Interviewer: The target is an NlpC/P60 domain-containing protein from Alphaproteobacteria: MDWSAFVGLPWRDRGRTADGYDCWGLFRAAFTAGTGIELPSHDEGYSSAADRDATAAIVSGGRGDWIEVEREQPFDGAVMLIGRRYHIGLVVRRGLLLHMPFHGLSVIEPASRLPRATYCRHRRLLTSG

The starting nanobody, numbered sequentially like the target, is: QVQLVESGGGLVQAGGSLRLSCAASGRTDSIYTTGWFRQAPGKERESVAAISSSGTKTHYADSVKGRFTISRDNSKNTVYLQMNSLKPEDTAVYYCAAVALEEGDGGIYRRYWGQGTQVTVSS

Backbone model:
């Protein structure tokens, strides 16, 4: 998959297009592009916190569609706490995450440069072969 | 390694214009995107505009569309932000940022920041 299409894009609160994404928006777009699995856009009814979108992706992403895993694989979600906000990145490969820093540009960087993450896998990836 | 240096900030009257420059040095051929951000006192940093290294893709914040134009001169490794019809609410420190592909087989796209340049718009 060509990850460069998701790099260098600007952060935008509740952004869901290439004109700007928040952390969930980028995760969702790249995940669907790579897997063909659609994820919910999520209602923006909470105040702007990207951590709400990241939390919703894990907890309510289709009635428990995600399971926690010990060893990350490509297309797993990496959920972490940055300050007091939850943040989500997409695993590109073991140890390497695509994510949208708050008020920044999207990057691919080592997970070791970020707070410790909890990794989750979409249940439909357990049956792909 | 990429280094970014902003210039062109200053004091200007409302309705006036300024042009900011972001000069890149180092491994400039590795730059994928360059953008402008700003932070006003007491406010969070916000995206203003961004341009791809090819110059074919641009992005603008809604608050600056029609007034600001981002452009690049690849022969000088410089990205410009032309700011027209300036308003007091445009007062901020403006930062240049770039995302560049790190050398090696890692697939890492690293972010670099300049030091910032002050823009003050007086009424």

Designer: All structures and judgments of binding here are computed, and none has experimental support.

Interviewer: The first trial is Tyr109Ile, in the binder's CDR3. What happens?

Designer: The variant is expected to be a much weaker binder. Like tyrosine, isoleucine touches target Val7 and Ile108 and keeps a backbone hydrogen bond with the latter. However, binder Tyr32 loses its hydrogen bond to target Ser4, and binder Ile108 leaves target Leu96. The aromatic ring may help position these neighbors.

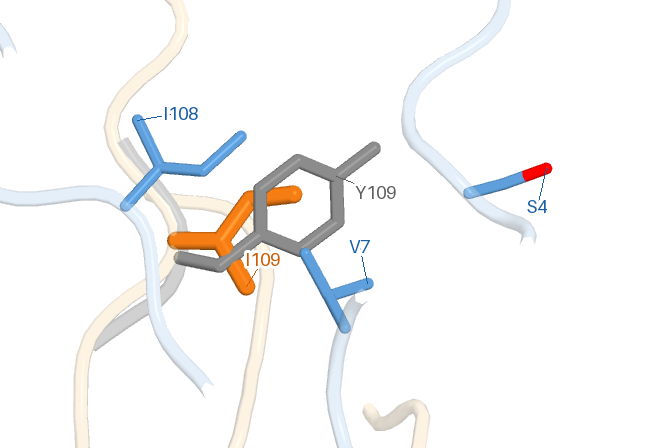
Tyr109Ile near target Ser4, Val7 and Ile108, with the old side chain gray, the new one orange and target residues blue. The close-ups each come from a single predicted structure, whose polar contacts are dashed; the description keeps to bonds found in a majority of the models.

Interviewer: What about Ile108Trp, Tyr109Leu and Arg110Glu together in CDR3?

Designer: They are predicted to be strongly deleterious. The original isoleucine rests against target Leu96 and Pro110, while the arginine sits near the like-charged target Arg113. Glutamate might seem a better partner there, but the variant cannot be placed reliably, so its contacts offer no explanation.

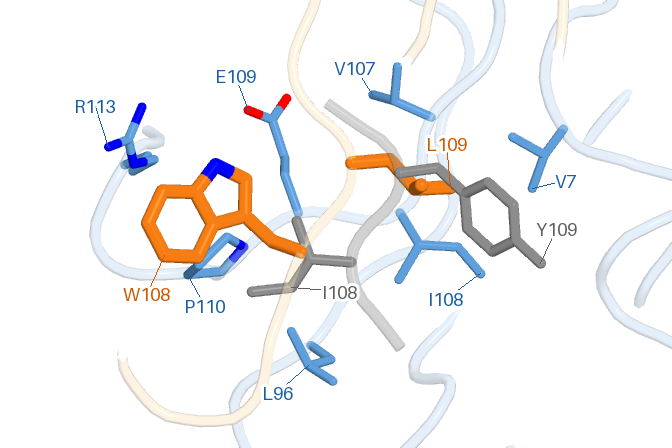
Tyr109Leu and Ile108Trp near target Val7, Leu96, Ile108 and Pro110.

Interviewer: And Tyr32Arg in CDR1, with Ile108Tyr and Tyr109Trp?

Designer: A much weaker binder is expected. Arg32 hydrogen-bonds to the backbone at target Ser4 and now Val7, both new rings keep their predecessors' partners, and salt bridges appear elsewhere. These contacts don't explain the decline.

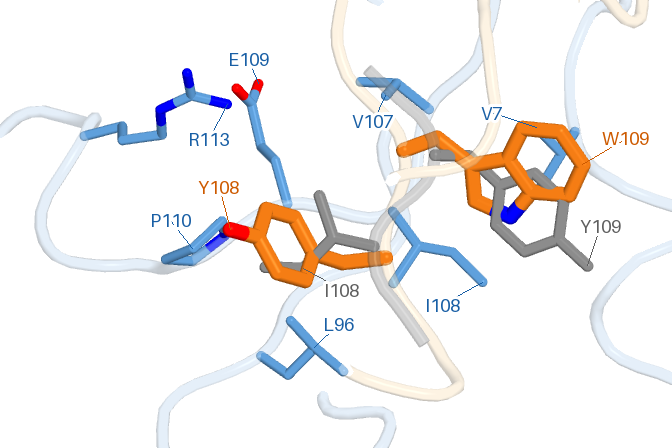
Tyr109Trp and Ile108Tyr near target Val7, Leu96, Ile108 and Pro110.

Interviewer: How do Ala98Phe and Gly106Tyr fare in CDR3?

Designer: The pair is predicted to be highly deleterious. Originally, Ala98 grazes target Leu105 and the Gly106 backbone hydrogen-bonds to target Arg93. Large rings may not fit in their place, though the modelled complex is too uncertain to tell.

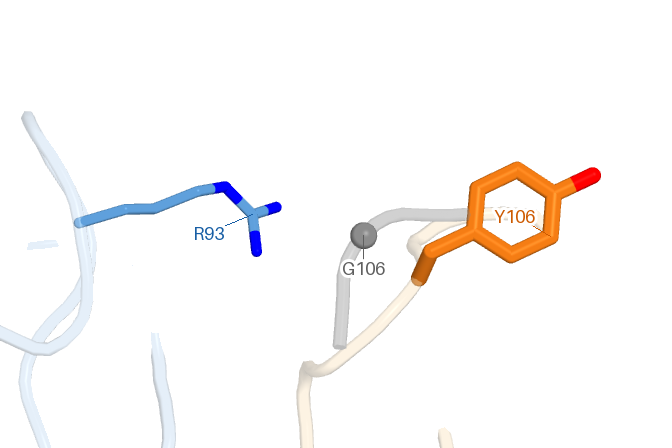
Gly106Tyr near target Arg93.

Interviewer: What comes of Tyr32His with Gly107Met, in CDR3?

Designer: This is expected to be a stronger binder, and it becomes the current lead. Histidine keeps the hydrogen bond to target Ser4 and the contact with Val7. Where glycine only brushes target Leu96 and Ile108, methionine reaches Trp3, a good partner for a flexible hydrophobic chain. Target Arg93 trades its hydrogen bond with binder Gly106 for a salt bridge with binder Asp105. Either substitution could be responsible.

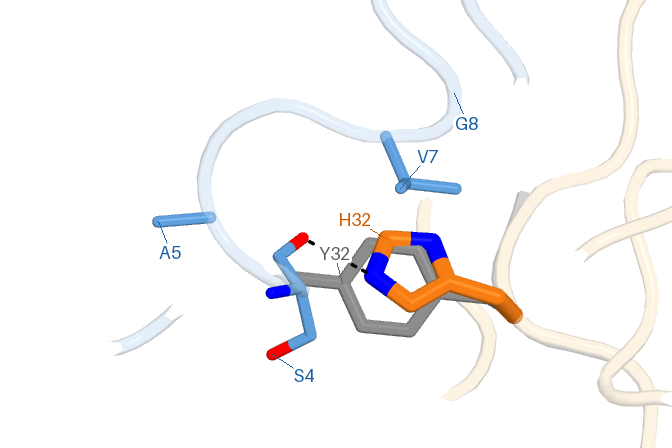
Tyr32His near target Ser4, Ala5, Val7 and Gly8.

Interviewer: On that lead, what do Asp105Val, Tyr109Trp and Arg110Asn do in CDR3?

Designer: They are predicted to be strongly deleterious. Valine gives up the salt bridge to target Arg93, tryptophan keeps target Val7 and Ile108 but loses tyrosine's contact with Ser4, and asparagine only skims the surface around target Arg113. Both losses may matter.

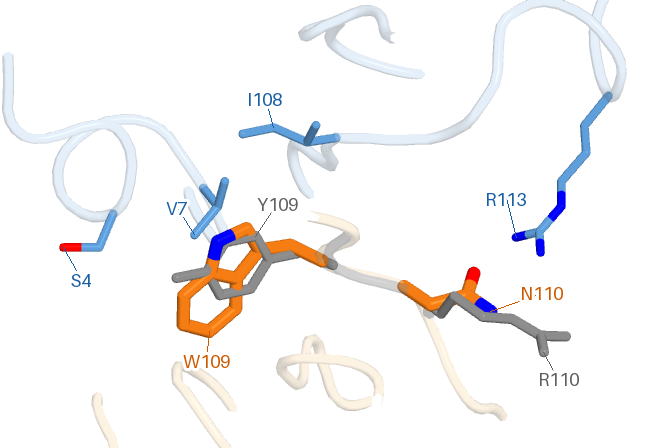
Tyr109Trp and Arg110Asn near target Ser4, Val7, Ile108 and Arg113.

Interviewer: And Arg111Leu alone, also in CDR3?

Designer: It is predicted to be beneficial and is carried forward. Arginine lies against target Pro101 and Val107; leucine keeps Pro101 and exchanges Val107 for Leu105, while binder Trp113 settles against target Gly104. This nonpolar patch probably suits a hydrocarbon side chain better than a charged one.

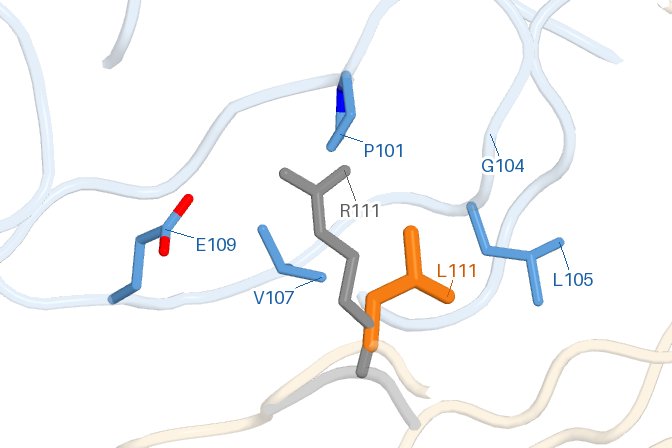
Arg111Leu near target Pro101, Gly104, Leu105 and Val107.

Interviewer: What about His32Val with Met107Ile?

Designer: Together they are predicted to be neutral, so the current lead stays. Valine cannot make histidine's hydrogen bond to target Ser4. Isoleucine keeps methionine's contacts with target Trp3 and Val92 and adds Leu96. With other contacts shifting too, gains and losses may cancel.

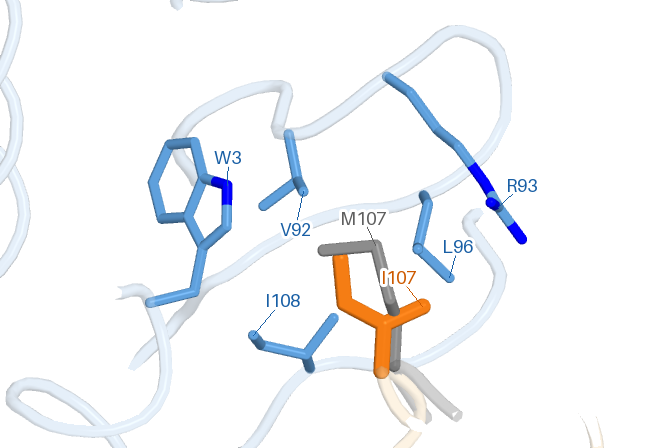
Met107Ile near target Trp3, Val92 and Leu96.

Interviewer: How does Asp105Val do alongside Ile108Asn?

Designer: That design is expected to be a weaker binder. The salt bridge to target Arg93 disappears, and asparagine retains target Pro110 but loses Leu96. Each substitution plausibly removes a chemical match, one electrostatic and one hydrophobic.

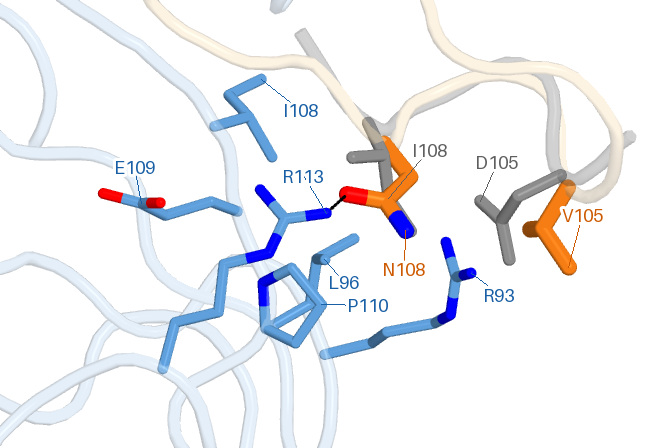
Ile108Asn and Asp105Val near target Arg93, Leu96 and Pro110.

Interviewer: Next come His32Met, Met107Lys and Arg110Trp.

Designer: A far weaker binder is expected. Tryptophan leans against target Arg113, but the pose shifts, positions 32 and 107 lose steady contact, and the salt bridges from binder Glu102 and Asp105 break. Lysine's charge may be ill suited to target Trp3 and Val92, though it isn't tested alone.

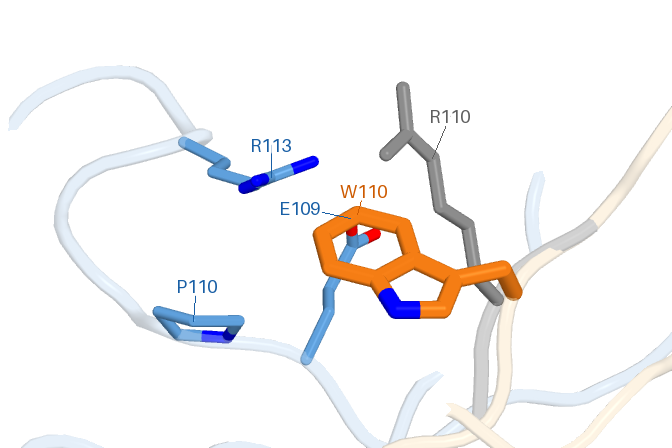
Arg110Trp near target Glu109, Pro110 and Arg113.

Interviewer: And Thr33Ser in CDR1, Ser52Asn in CDR2 and Met107Leu?

Designer: The set is predicted to be neutral and isn't kept. Ser33 stays against target Gly8 and adds a hydrogen bond to its backbone, while position 52 has no lasting contact either way. Leucine moves from methionine's partners, target Trp3 and Val92, to Arg93 and Leu96. Position 107 seems to accept several hydrophobic shapes.

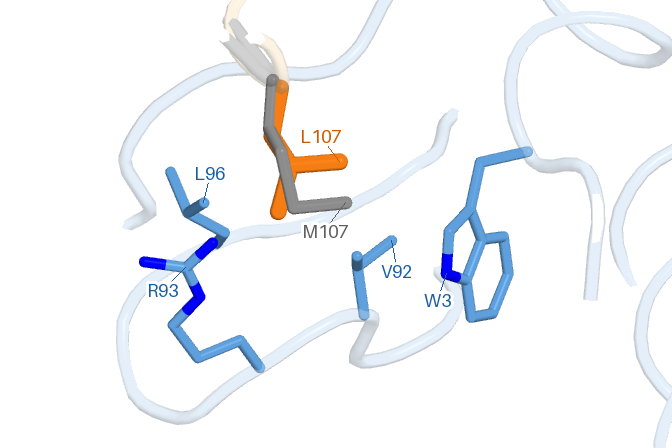
Met107Leu near target Trp3, Val92, Arg93 and Leu96.

Interviewer: What does Thr33Ile do by itself?

Designer: It is also predicted to be neutral. Isoleucine meets target Gly8 as threonine does, suggesting the hydroxyl is dispensable. The current lead stands.

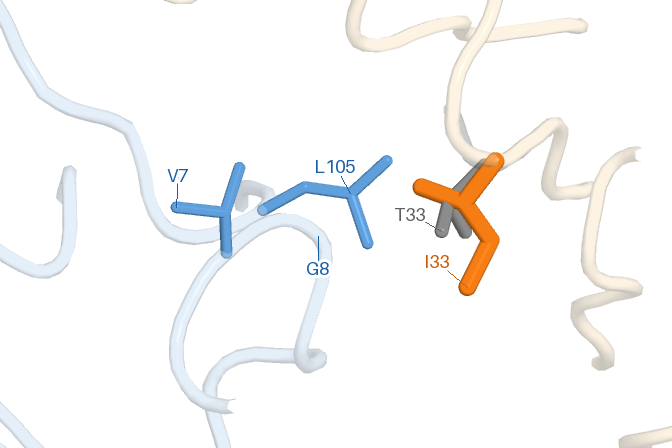
Thr33Ile near target Val7, Gly8 and Leu105.

Interviewer: And Arg110Gln by itself?

Designer: Binding is expected to stay about the same, and the substitution is dropped. Glutamine removes the positive charge beside target Arg113 but makes only glancing contact with it and Val107. Relieving that repulsion apparently isn't enough.

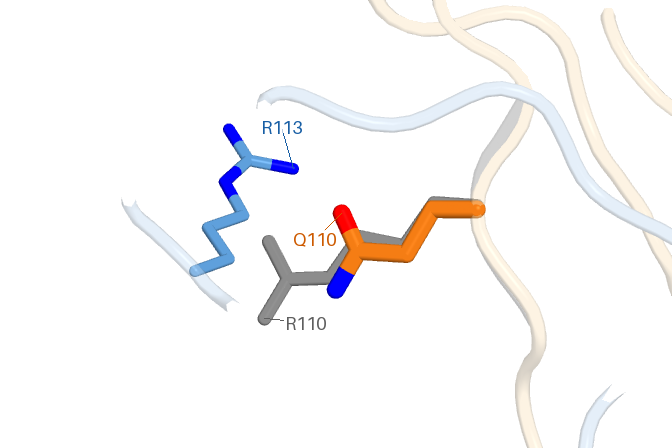
Arg110Gln near target Arg113.

Interviewer: What about Tyr109Met with Arg110Tyr?

Designer: This pair is predicted to be strongly deleterious. The new tyrosine lies along target Glu109, Pro110 and Arg113, but binder Glu102 loses its salt bridge to that arginine. Methionine keeps the backbone hydrogen bond to target Ile108 while losing the packing against it. Given Tyr109Ile, the missing ring at 109 is a reasonable suspect.

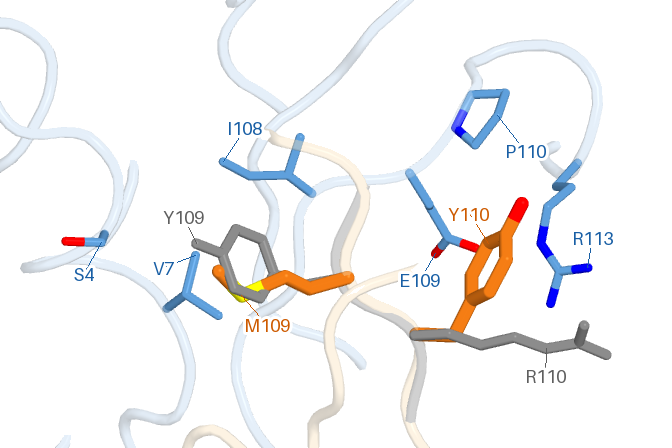
Tyr109Met and Arg110Tyr near target Val7, Ile108, Glu109, Pro110 and Arg113.

Interviewer: How does Thr33Ile fare with Ala97Asp, at the base of CDR3?

Designer: The result is expected to be a much weaker binder. Ile33 adds target Val7 and Val107 to Gly8. Alanine only grazes target Leu105, whereas aspartate forms a salt bridge with Arg113, and binder Trp113 leaves target Gly104. Since Thr33Ile alone is neutral, aspartate is the likely cause, perhaps because accommodating its charge disturbs the fit.

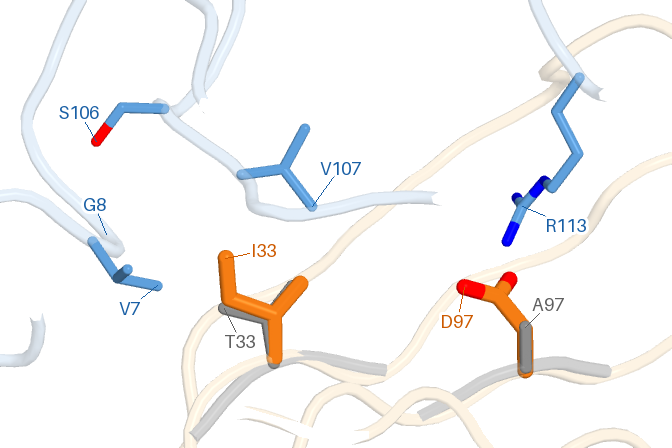
Thr33Ile and Ala97Asp near target Val7, Gly8, Val107 and Arg113, with the old binder overlaid on the new pose.

Interviewer: And Glu102Thr, in CDR3?

Designer: It is predicted to be neutral, leaving the current lead in place. Threonine gives up the salt bridge to target Arg113 and finds no other steady partner, so that bridge seems to contribute little.

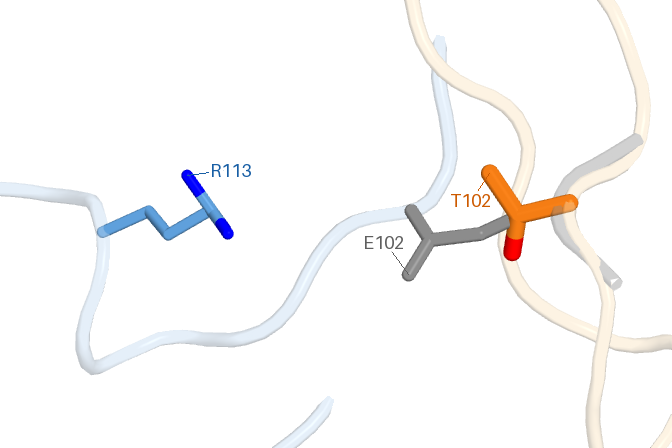
Glu102Thr near target Arg113.

Interviewer: What about Thr33Ala, with Leu101Gln and Arg110Leu in CDR3?

Designer: The combination is expected to be a stronger binder and becomes the current lead. Alanine still touches target Gly8, and position 101 has no steady contact before or after. Leucine replaces a repelling charge with packing against target Glu109 and Arg113. Binder His32 gains a hydrogen bond to the target Val7 backbone and binder Ala50 meets target Pro10, while the Glu102 salt bridge is lost. No substitution can be credited individually.

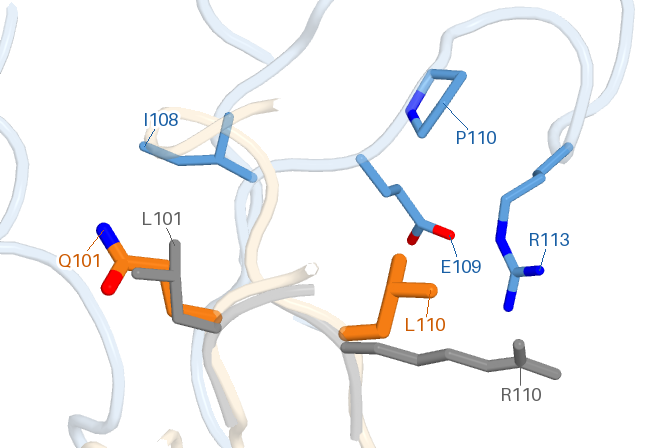
Arg110Leu and Leu101Gln near target Ile108, Glu109, Pro110 and Arg113.

Interviewer: Which design is best overall?

Designer: That last one, which is expected to be a much stronger binder than the start and has a confidently modelled interface. It carries Tyr32His, Thr33Ala, Leu101Gln, Gly107Met, Arg110Leu and Arg111Leu: QVQLVESGGGLVQAGGSLRLSCAASGRTDSIHATGWFRQAPGKERESVAAISSSGTKTHYADSVKGRFTISRDNSKNTVYLQMNSLKPEDTAVYYCAAVAQEEGDGMIYLLYWGQGTQVTVSS

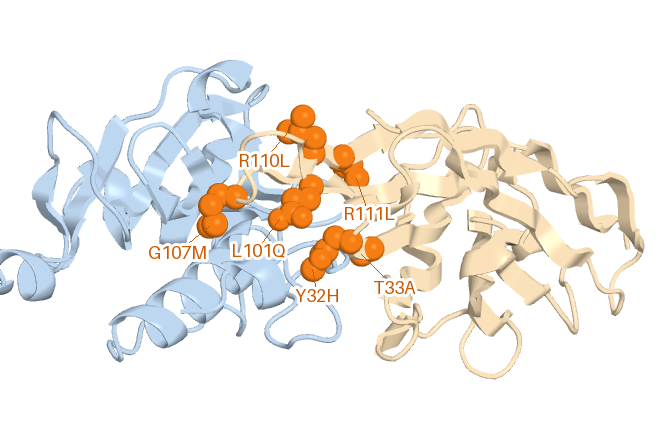
The final complex, with the target pale blue, the binder pale orange and side chains that differ from the start as orange spheres.

Interviewer: What does this target want from a binder?

Designer: The predictions favor a largely hydrophobic CDR3 surface. Binder Tyr109 sits against target Val7 and Ile108, pairing with the latter's backbone, and every design replacing it fares much worse. Around it, the favored binder residues are isoleucine at 108 for target Leu96 and Pro110, a hydrophobic chain at 107 near target Trp3, and leucine at 111 by target Leu105. Leucine at 110 and a small residue at 33 fit too, though their separate value is unknown.

The favored polar contacts are binder His32 with the backbone of target Ser4 and Val7, and binder Asp105 with target Arg93. Binder Val99 against target Gly8, Leu105 and Val107, framework Phe37, Glu44 and Arg45 along target residues 102 to 105, and binder Asp62 opposite target Arg12 complete the main interface, but are never varied.

The predictions argue against replacing Tyr109 or putting aspartate at 97 and, on evidence from combinations only, against lysine at 107, valine at 105, or large rings at 98, 106 and 108. They give little reason to pursue a salt bridge to target Arg113 at the expense of hydrophobic fit.